The target is a NUDIX domain-containing protein from Bacillota, and the sequence used may be just one domain of it. Its binding site spans several strands, the neighbouring loops and the edge of a helix, and was addressed by a helical minibinder of 92 residues. All structures here were predicted, and every effect on binding was computed from them rather than measured.

Target sequence: MNNLIRIGVGALVQDDCNRILLVKHGYRSYWYDRWILPGGMLEPGETLVDCAKREVFEETGLEVVIGPHLITFERIVKTETGVILHVVYVDFWARAIGGILAPGDDVGEAMWAKVEELSKLWPAIHEDTQIILRAANLLPLMHGDRDGDR

Starting binder: MTIKELLEELKGATPEELILALFDPGFPRLIAEGPEAAADLVEFVEENYENPEEVLADIAMGVYFEMRRQGYTEDDVTEFFNKVEKKLRERQ

Here is the predicted structure of the unmutated complex.
């Protein structure tokens, strides 16, 4: 029996060159060998925005301004008798405003990825990150003159 | 090394040390050995820690993500946990 609900907070960080920030966690991570957005678990006493800023800085060395909410989604795994996993993921738009990109702590790699090259990266991007990128209309929309189902 | 052998080596370990050991080779091994090994792990956590719920939540998250990484579906994960719960009931 598990009564814990965890909140994962992430940021779709953009720069002025139409790139997004991706990280690849190191050897001892659930996310190993897949590109994801920077982020991590909400700690008691911090706001969602402060969590996003903290996690981006800890993982990449970059300072960001957190913009509007982008998407909330969840992973819930149940048995017949209870809940065994409950994670709520909250992701924001964000922009880099300072710092020098340097992978930190458990992050093995970090990079700026050009939005126009995301289709080539797609197989190496984690499925949960793919959900977020679709919500941002990044992969199917190079011009974005109409909102689509892509 | 089996999950049982790993757990014998981890007597006296902190929850953090247990979780670290489960990342390599633990979660892949646990999934490969199946629900009986997972039941052993649950009992180890319940017997050795004052607040097992947080440790078990971390373990459940690890199993979920490792099974998904290996290509198992969410239904497969649910079935695995149902089998673990069944094994635990049979031991009572």
């Amino acid at each position: 029996m598990n009564n814990l609900i965890r909140i994962g907070v992430g940021a779709l960080v953009q720069d002025d060159c139409n790139r997004i920030l991706l990280v690849k966690h190191g050897y001892r991570s659930y996310w190993y060998d897949r590109w994801i957005l920077p982020g991590g678990m909400l700690e008691p006493g911090e706001t969602l925005v402060d969590c996003a800023k903290r996690e981006v800085f800890e993982e990449t060395g970059l300072e960001v301004v957190i913009g509007p909410h982008l998407i909330t989604f969840e992973r819930i795994v149940k048995t017949e008798t209870g809940v065994i996993l409950h994670v709520v993921y909250v992701d924001f738009w964000a922009r880099a405003i300072g710092g020098i990109l340097a992978p930190g702590d458990d992050v093995g790699e970090a990079m700026w990825a050009k939005v126009e090259e995301l289709s080539k990266l797609w197989p190496a991007i984690h499925e949960d990150t793919q959900i977020i990128l679709r919500a941002a209309n990044l992969l199917p929309l190079m011009h974005g003159d109409r909102d689509g189902d892509r | 090394m089996t999950i049982k052998e790993l757990l014998e080596e981890l007597k006296g370990a902190t929850p953090e040390e247990l979780i670290l050991a489960l990342f390599d080779p633990g979660f892949p091994r646990l999934i490969a050995e199946g629900p009986e090994a997972a039941a052993d792990l649950v009992e180890f956590v319940e017997e050795n820690y004052e607040n097992p719920e947080e440790v078990l939540a971390d373990i459940a998250m690890g199993v979920y993500f490792e099974m998904r990484r290996q290509g198992y579906t969410e239904d497969d994960v649910t079935e695995f946990f149902n089998k673990v719960e069944k094994k635990l009931r049979e031991r009572q």

In the starting model, the binder's helix 5 lay across target L4, R6, Y30, M41, V77 and L85 and reached E127. Helix 6 met target R75 and the stretch from T79 to I84, while helix 2 rested against the R28–Y30 loop.

Round 1 tried E85R, and the binder ended up with far worse predicted binding. The helix 6 glutamate had lain against target T79 and hydrogen-bonded to both T79 and T81. Arginine cannot accept hydrogen bonds from those hydroxyls, which may explain the loss, although the variant had no reliable pose to inspect.

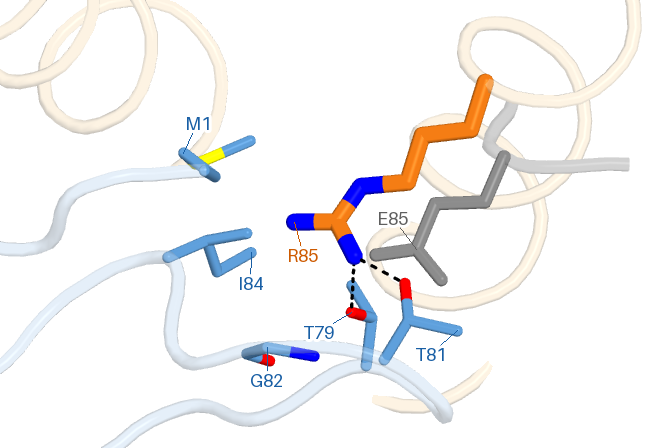
E85R near target T79, T81 and I84, with the old side chain gray, the new one orange and target residues blue. Dashes in these pictures mark polar contacts in a single prediction; the description keeps to bonds found in a majority of the models.

In round 2, N82L produced much looser predicted binding than the running best. The asparagine, also on helix 6, had touched target T79 and hydrogen-bonded to the backbone of E80. The leucine variant could not be placed with confidence; perhaps a branched hydrophobic group sat poorly against this polar loop.

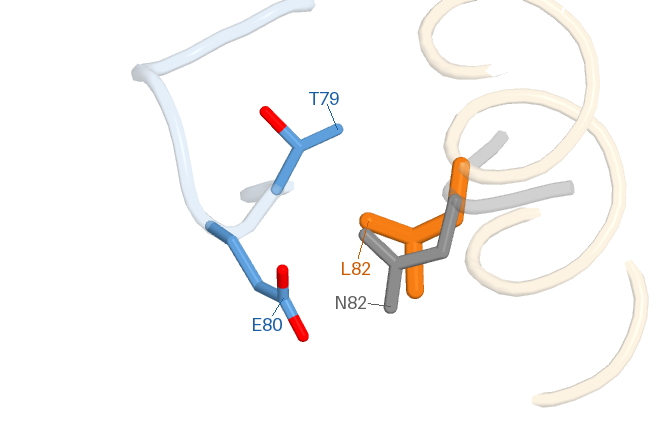
N82L beside target T79 and E80.

Round 3 brought L20D, and predicted binding stayed about the same. The helix 2 leucine had made a backbone hydrogen bond with target R28, whereas aspartate found no lasting partner. Binder F23 also slipped off target R28 and S29, and binder M61 off Y30, so the model tolerated some loosening here. The substitution was not kept.

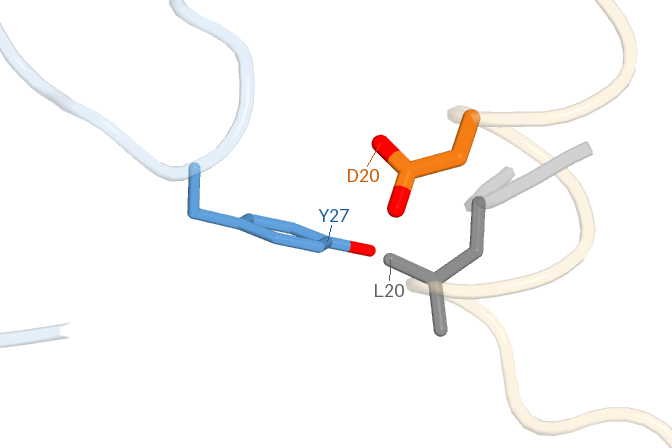
L20D near target Y27.

With E85L in round 4, the binder was predicted to hold the target far less firmly. Leucine cannot form the glutamate's hydrogen bonds to target T79 and T81, and again no dependable pose emerged. Together with the arginine result, this suggested a need for a hydrogen-bond acceptor.

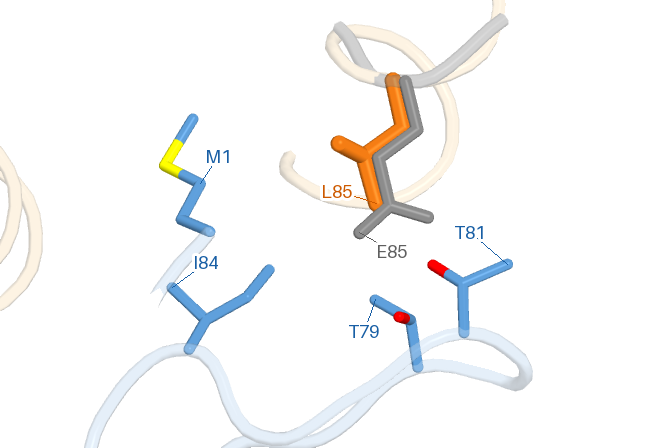
E85L beside target T79, T81 and I84.

Once M61E/F65E was introduced in round 5, the design became a tighter binder in the prediction, and the new running best. On helix 5, methionine 61 had contacted target Y30, M41 and L85; glutamate gave up M41 but formed a salt bridge with R6. Glutamate 65 kept the phenylalanine's contact with target Y30 and added a hydrogen bond to H126, despite the like charge of D128 nearby. Binder Y64 also gained a hydrogen bond to target R75. The new polar contacts plausibly helped, but neither substitution could be credited alone.

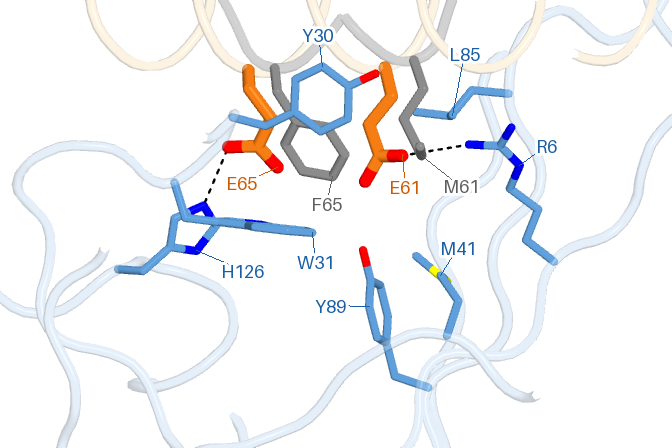
M61E/F65E among target R6, Y30, M41, L85 and H126.

With D24E/F81M in round 6, predicted binding came out weaker than for the running best. Glutamate 24, in a binder loop, stayed on target Y27 and added a salt bridge to R28, while methionine 81 on helix 6 retained the contact with target I84. The contacts did not explain the decline, though a flexible methionine may fill that spot less well than a ring.

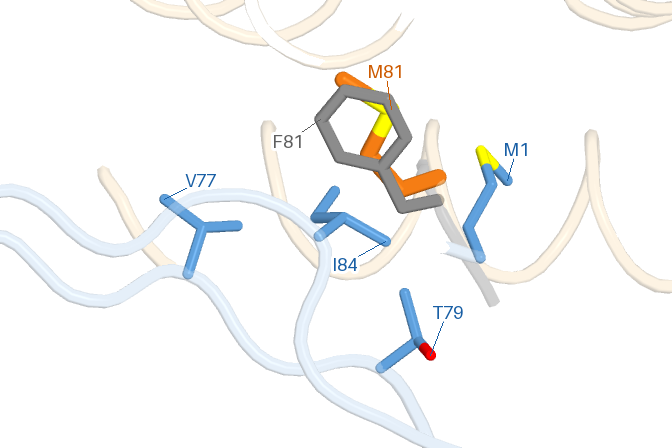
F81M near target V77, T79 and I84.

Round 7 tested E85S, and the binder was expected to bind about as well as before. Serine kept the hydrogen bond to target T81 but no longer reached T79 or M1, and binder E61 came away from target L85. A small hydroxyl apparently sufficed, pointing to T81 as the more important partner. The running best kept its glutamate.

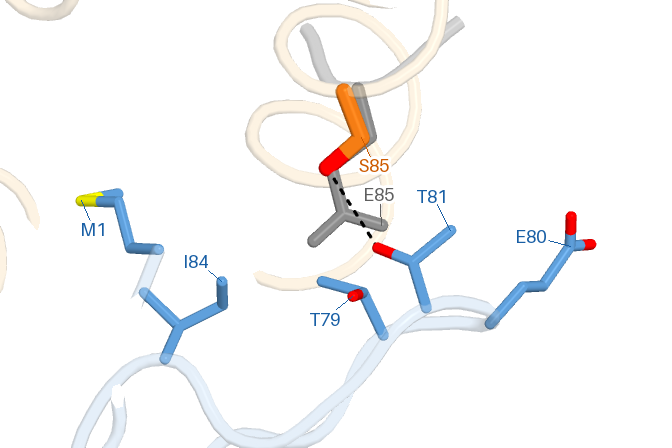
E85S beside target T79 and T81.

In round 8, E53D produced essentially equivalent predicted binding. The helix 5 glutamate had only grazed target N2 and L4, and the shorter aspartate settled more closely against both. Snugger contact at this edge, with the charge unchanged, brought no evident benefit and was not carried forward.

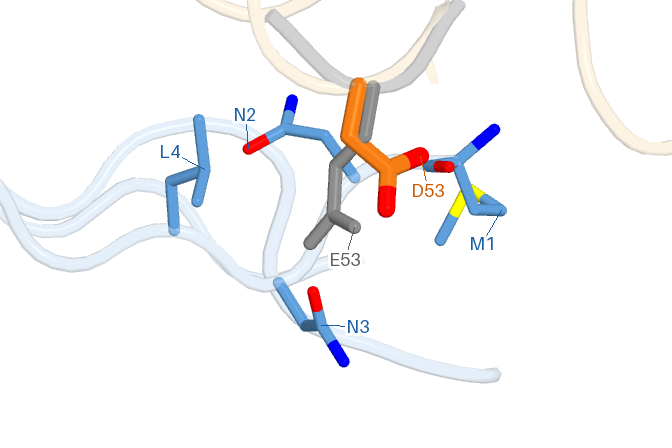
E53D beside target N2 and L4.

Round 9 introduced F23Y/R69N, and predicted binding deteriorated. Tyrosine 23 lay on target R28, S29 and Y30 just as phenylalanine had. On helix 5, arginine 69 had hydrogen-bonded to the backbone of target Y30 while sitting close to the like-charged R34; asparagine bonded to R34 instead. Binder E54 also left target L4, and binder E85 left M1. The backbone bond may have been worth more than relieving the repulsion, but the tyrosine could also have contributed.

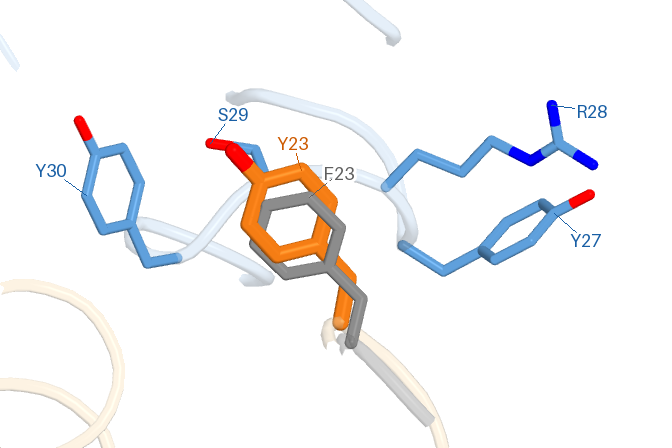
F23Y against target R28, S29 and Y30.

With A60G/F81Y in round 10, the binder's modelled hold on the target was far less firm. Both original residues had rested on target I84, and the variant yielded no trustworthy pose. Glycine removes a methyl group and tends to destabilize helices, while tyrosine brings a hydroxyl to a hydrophobic contact. Either could have been responsible.

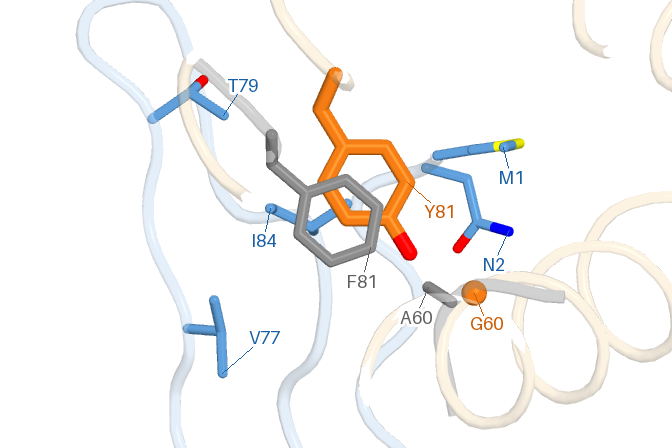
A60G/F81Y near target V77, T79 and I84.

Once G62N/R68K was made in round 11, the design became a much weaker binder by prediction. Asparagine 62 pressed on target Y30, which glycine had only brushed, and lysine 68 scarcely reached target E127, the arginine's salt-bridge partner. Binder E61 gained a hydrogen bond to target Y89, but D58 lost its backbone bond with target Y30, and E54 and A60 lost their contacts with target L4 and I84. Crowding and the broken salt bridge may together have shifted helix 5.

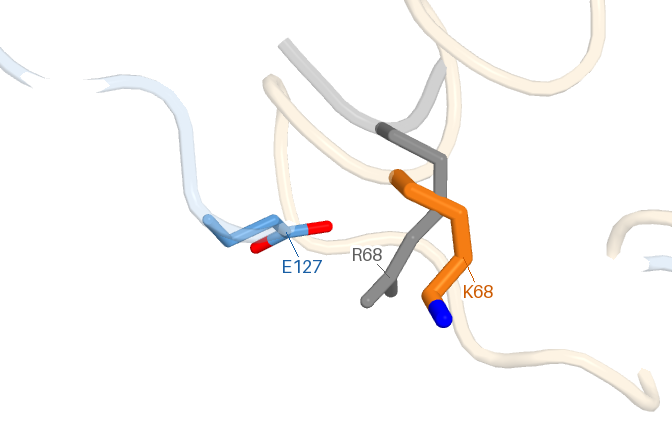
R68K beside target E127.

With E53M/A57R in round 12, computed binding came out far weaker than for the running best. Alanine 57 had sat against target L4, with glutamate 53 at the fringe near N2 and L4. No convincing pose was found. A long, positive arginine close to target L4 and R6 seemed the likelier problem, though it was not tested alone.

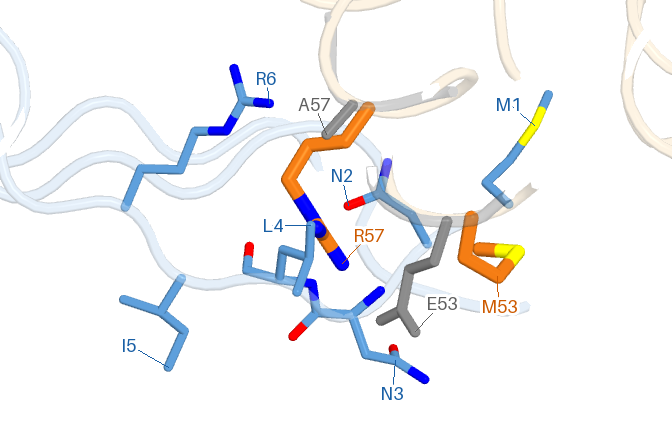
E53M/A57R laid onto the earlier design's pose, near target N2, L4 and R6.

Round 13 tried A57V/N82K, and the binder ended up with better predicted binding, making this the running best. Valine extended the alanine's contact with target L4 to N2 and R6, as though filling spare room. Lysine 82 stayed on target T79 but gave up the backbone bond to E80, so losing that bond probably did not by itself explain the N82L result. Binder F81 gained target V77, while A60 left target I84 and E74 lost its salt bridge to target R75. The two substitutions' contributions could not be separated.

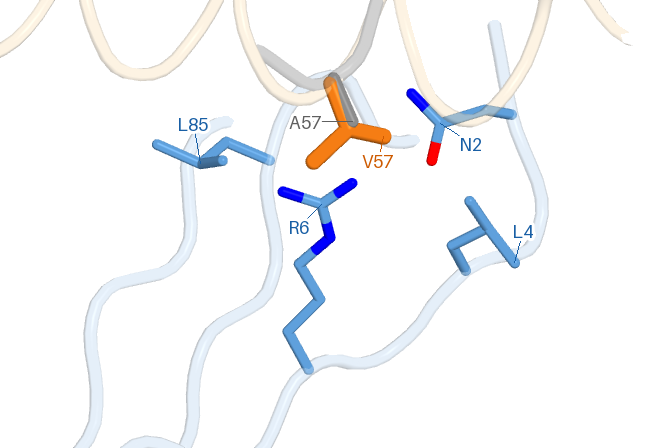
A57V among target N2, L4 and R6.

In round 14, E61M produced tighter predicted binding than the running best and was kept. By then the glutamate was touching target Y30 and pairing with R75. The restored methionine nestled against target Y30, W31 and M41, and binder E74 recovered its salt bridge to R75. Binder A60 gained target L85, although F27 and E53 lost target Y30 and L4. These aromatic and sulfur-containing neighbours apparently preferred a nonpolar partner, which hinted that F65E had driven the gain in round 5.

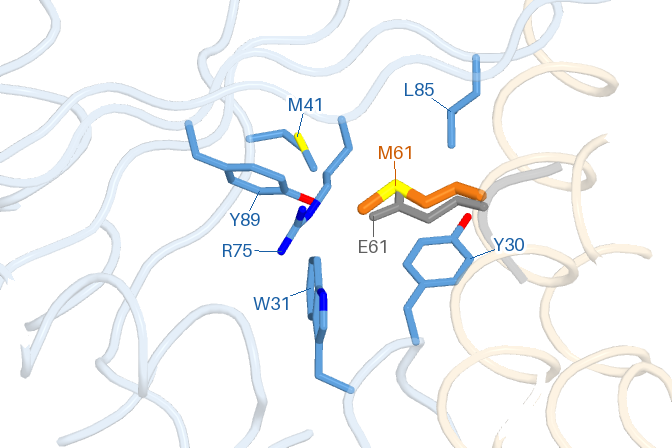
E61M among target Y30, W31, M41 and R75.

Round 15 brought R29E, and predicted binding was essentially unchanged. Neither residue at this helix 3 position made steady contact with the target. Binder E53 regained target L4 and binder K82 paired with target E80, but to no apparent advantage, so the running best stood.

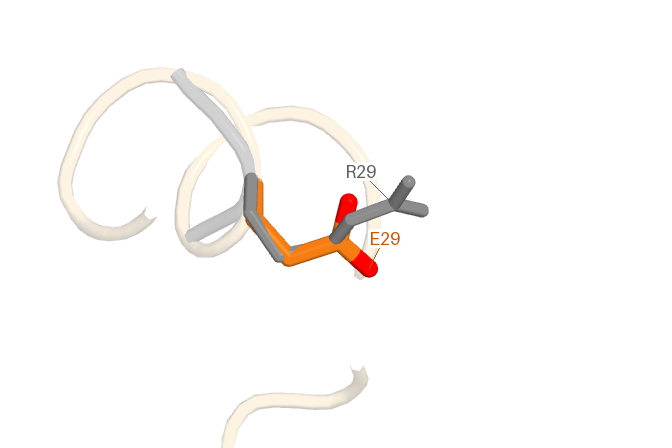
R29E, with no target residue close enough to draw.

With E46K/Y72K in round 16, the binder was predicted to hold the target about as firmly. Both positions, on helix 4 and in a loop, stayed clear of the target before and after. Binder L20 lost its contact with target R28 at no evident cost, and the pair was not adopted.

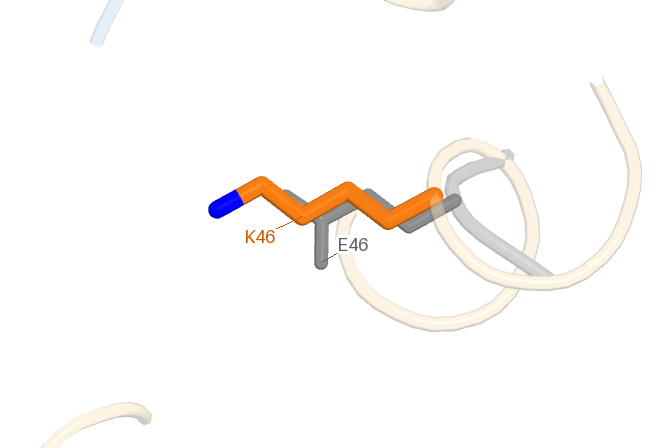
E46K, with no target residue near enough to show.

Once R29E/E46K was introduced in round 17, the design was predicted to be neither a tighter nor a weaker binder. Neither position engaged the target, and binder E53 again picked up target L4. Swapping charges away from the interface seemed to matter little, and the running best remained.

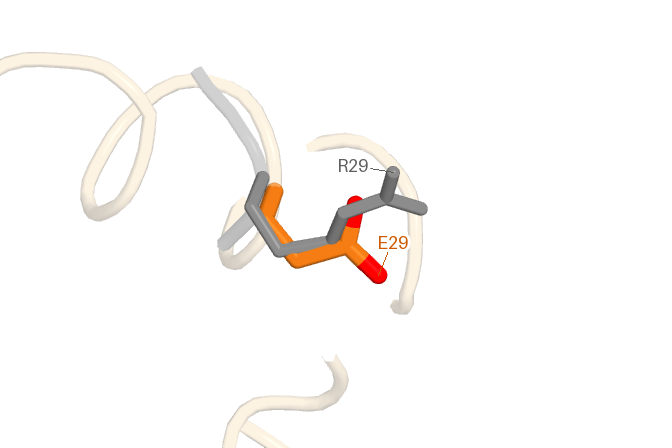
R29E, with no target residue in drawing range.

With R69Q/E85L in round 18, predicted binding came out weaker than for the running best. Glutamine 69 lay against target R34, giving up the arginine's bond to the Y30 backbone and its contact with Y32. Leucine 85 sat on target T79 and I84 without hydrogen bonds to either threonine. Both losses echoed earlier rounds, and either could account for the decline.

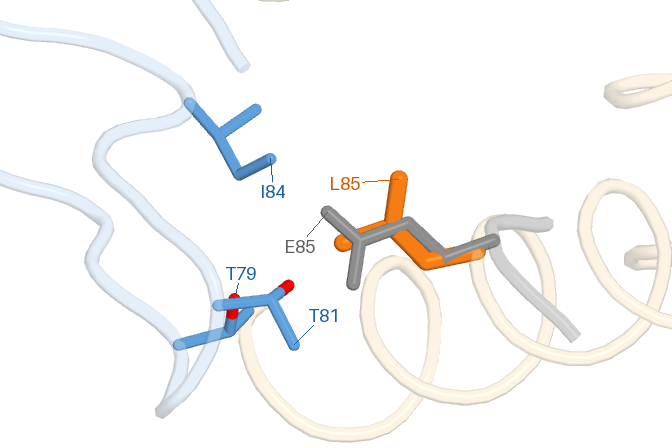
E85L against target T79, T81 and I84.

The best design overall came from round 14 and differed from the start by A57V/F65E/N82K. It had a confidently modelled interface and was predicted to bind far better than the starting binder.

Final binder: MTIKELLEELKGATPEELILALFDPGFPRLIAEGPEAAADLVEFVEENYENPEEVLVDIAMGVYEEMRRQGYTEDDVTEFFKKVEKKLRERQ

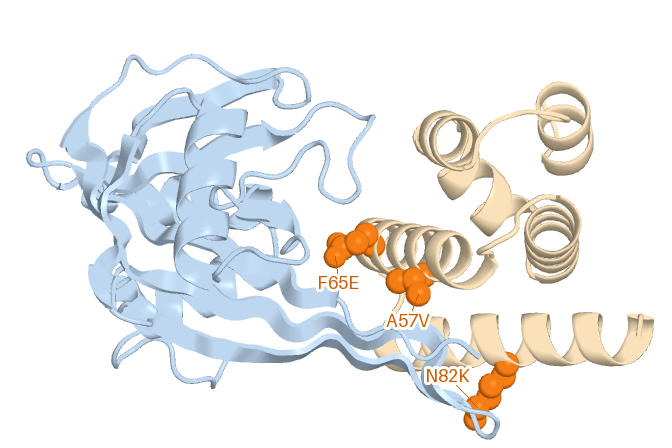
The final complex, with the target pale blue, the binder pale orange and side chains that differ from the start as orange spheres.

For this target, the predictions favored an interface carried by helix 5, with a compact hydrophobic residue at 57 against target L4, methionine at 61 against Y30, W31 and M41, and glutamate at 65 hydrogen-bonding to W31 and H126. The better models kept arginines at 68 and 69, for target E127 and the Y30 backbone. Binder D58, Y64 and E74 engaged target R6, V77 and R75 respectively, but were never varied. On helix 6, the predictions favored phenylalanine at 81 against target I84, lysine or asparagine at 82, and glutamate or serine at 85 to bond with target T81.

They disfavored leucine at 82 and leucine or arginine at 85. Arginine at 57, glycine at 60, added bulk at 62, and replacements for F23, R68, R69 or F81 also look best avoided, though that evidence came only from paired substitutions. Charge changes away from the interface offered no predicted gain.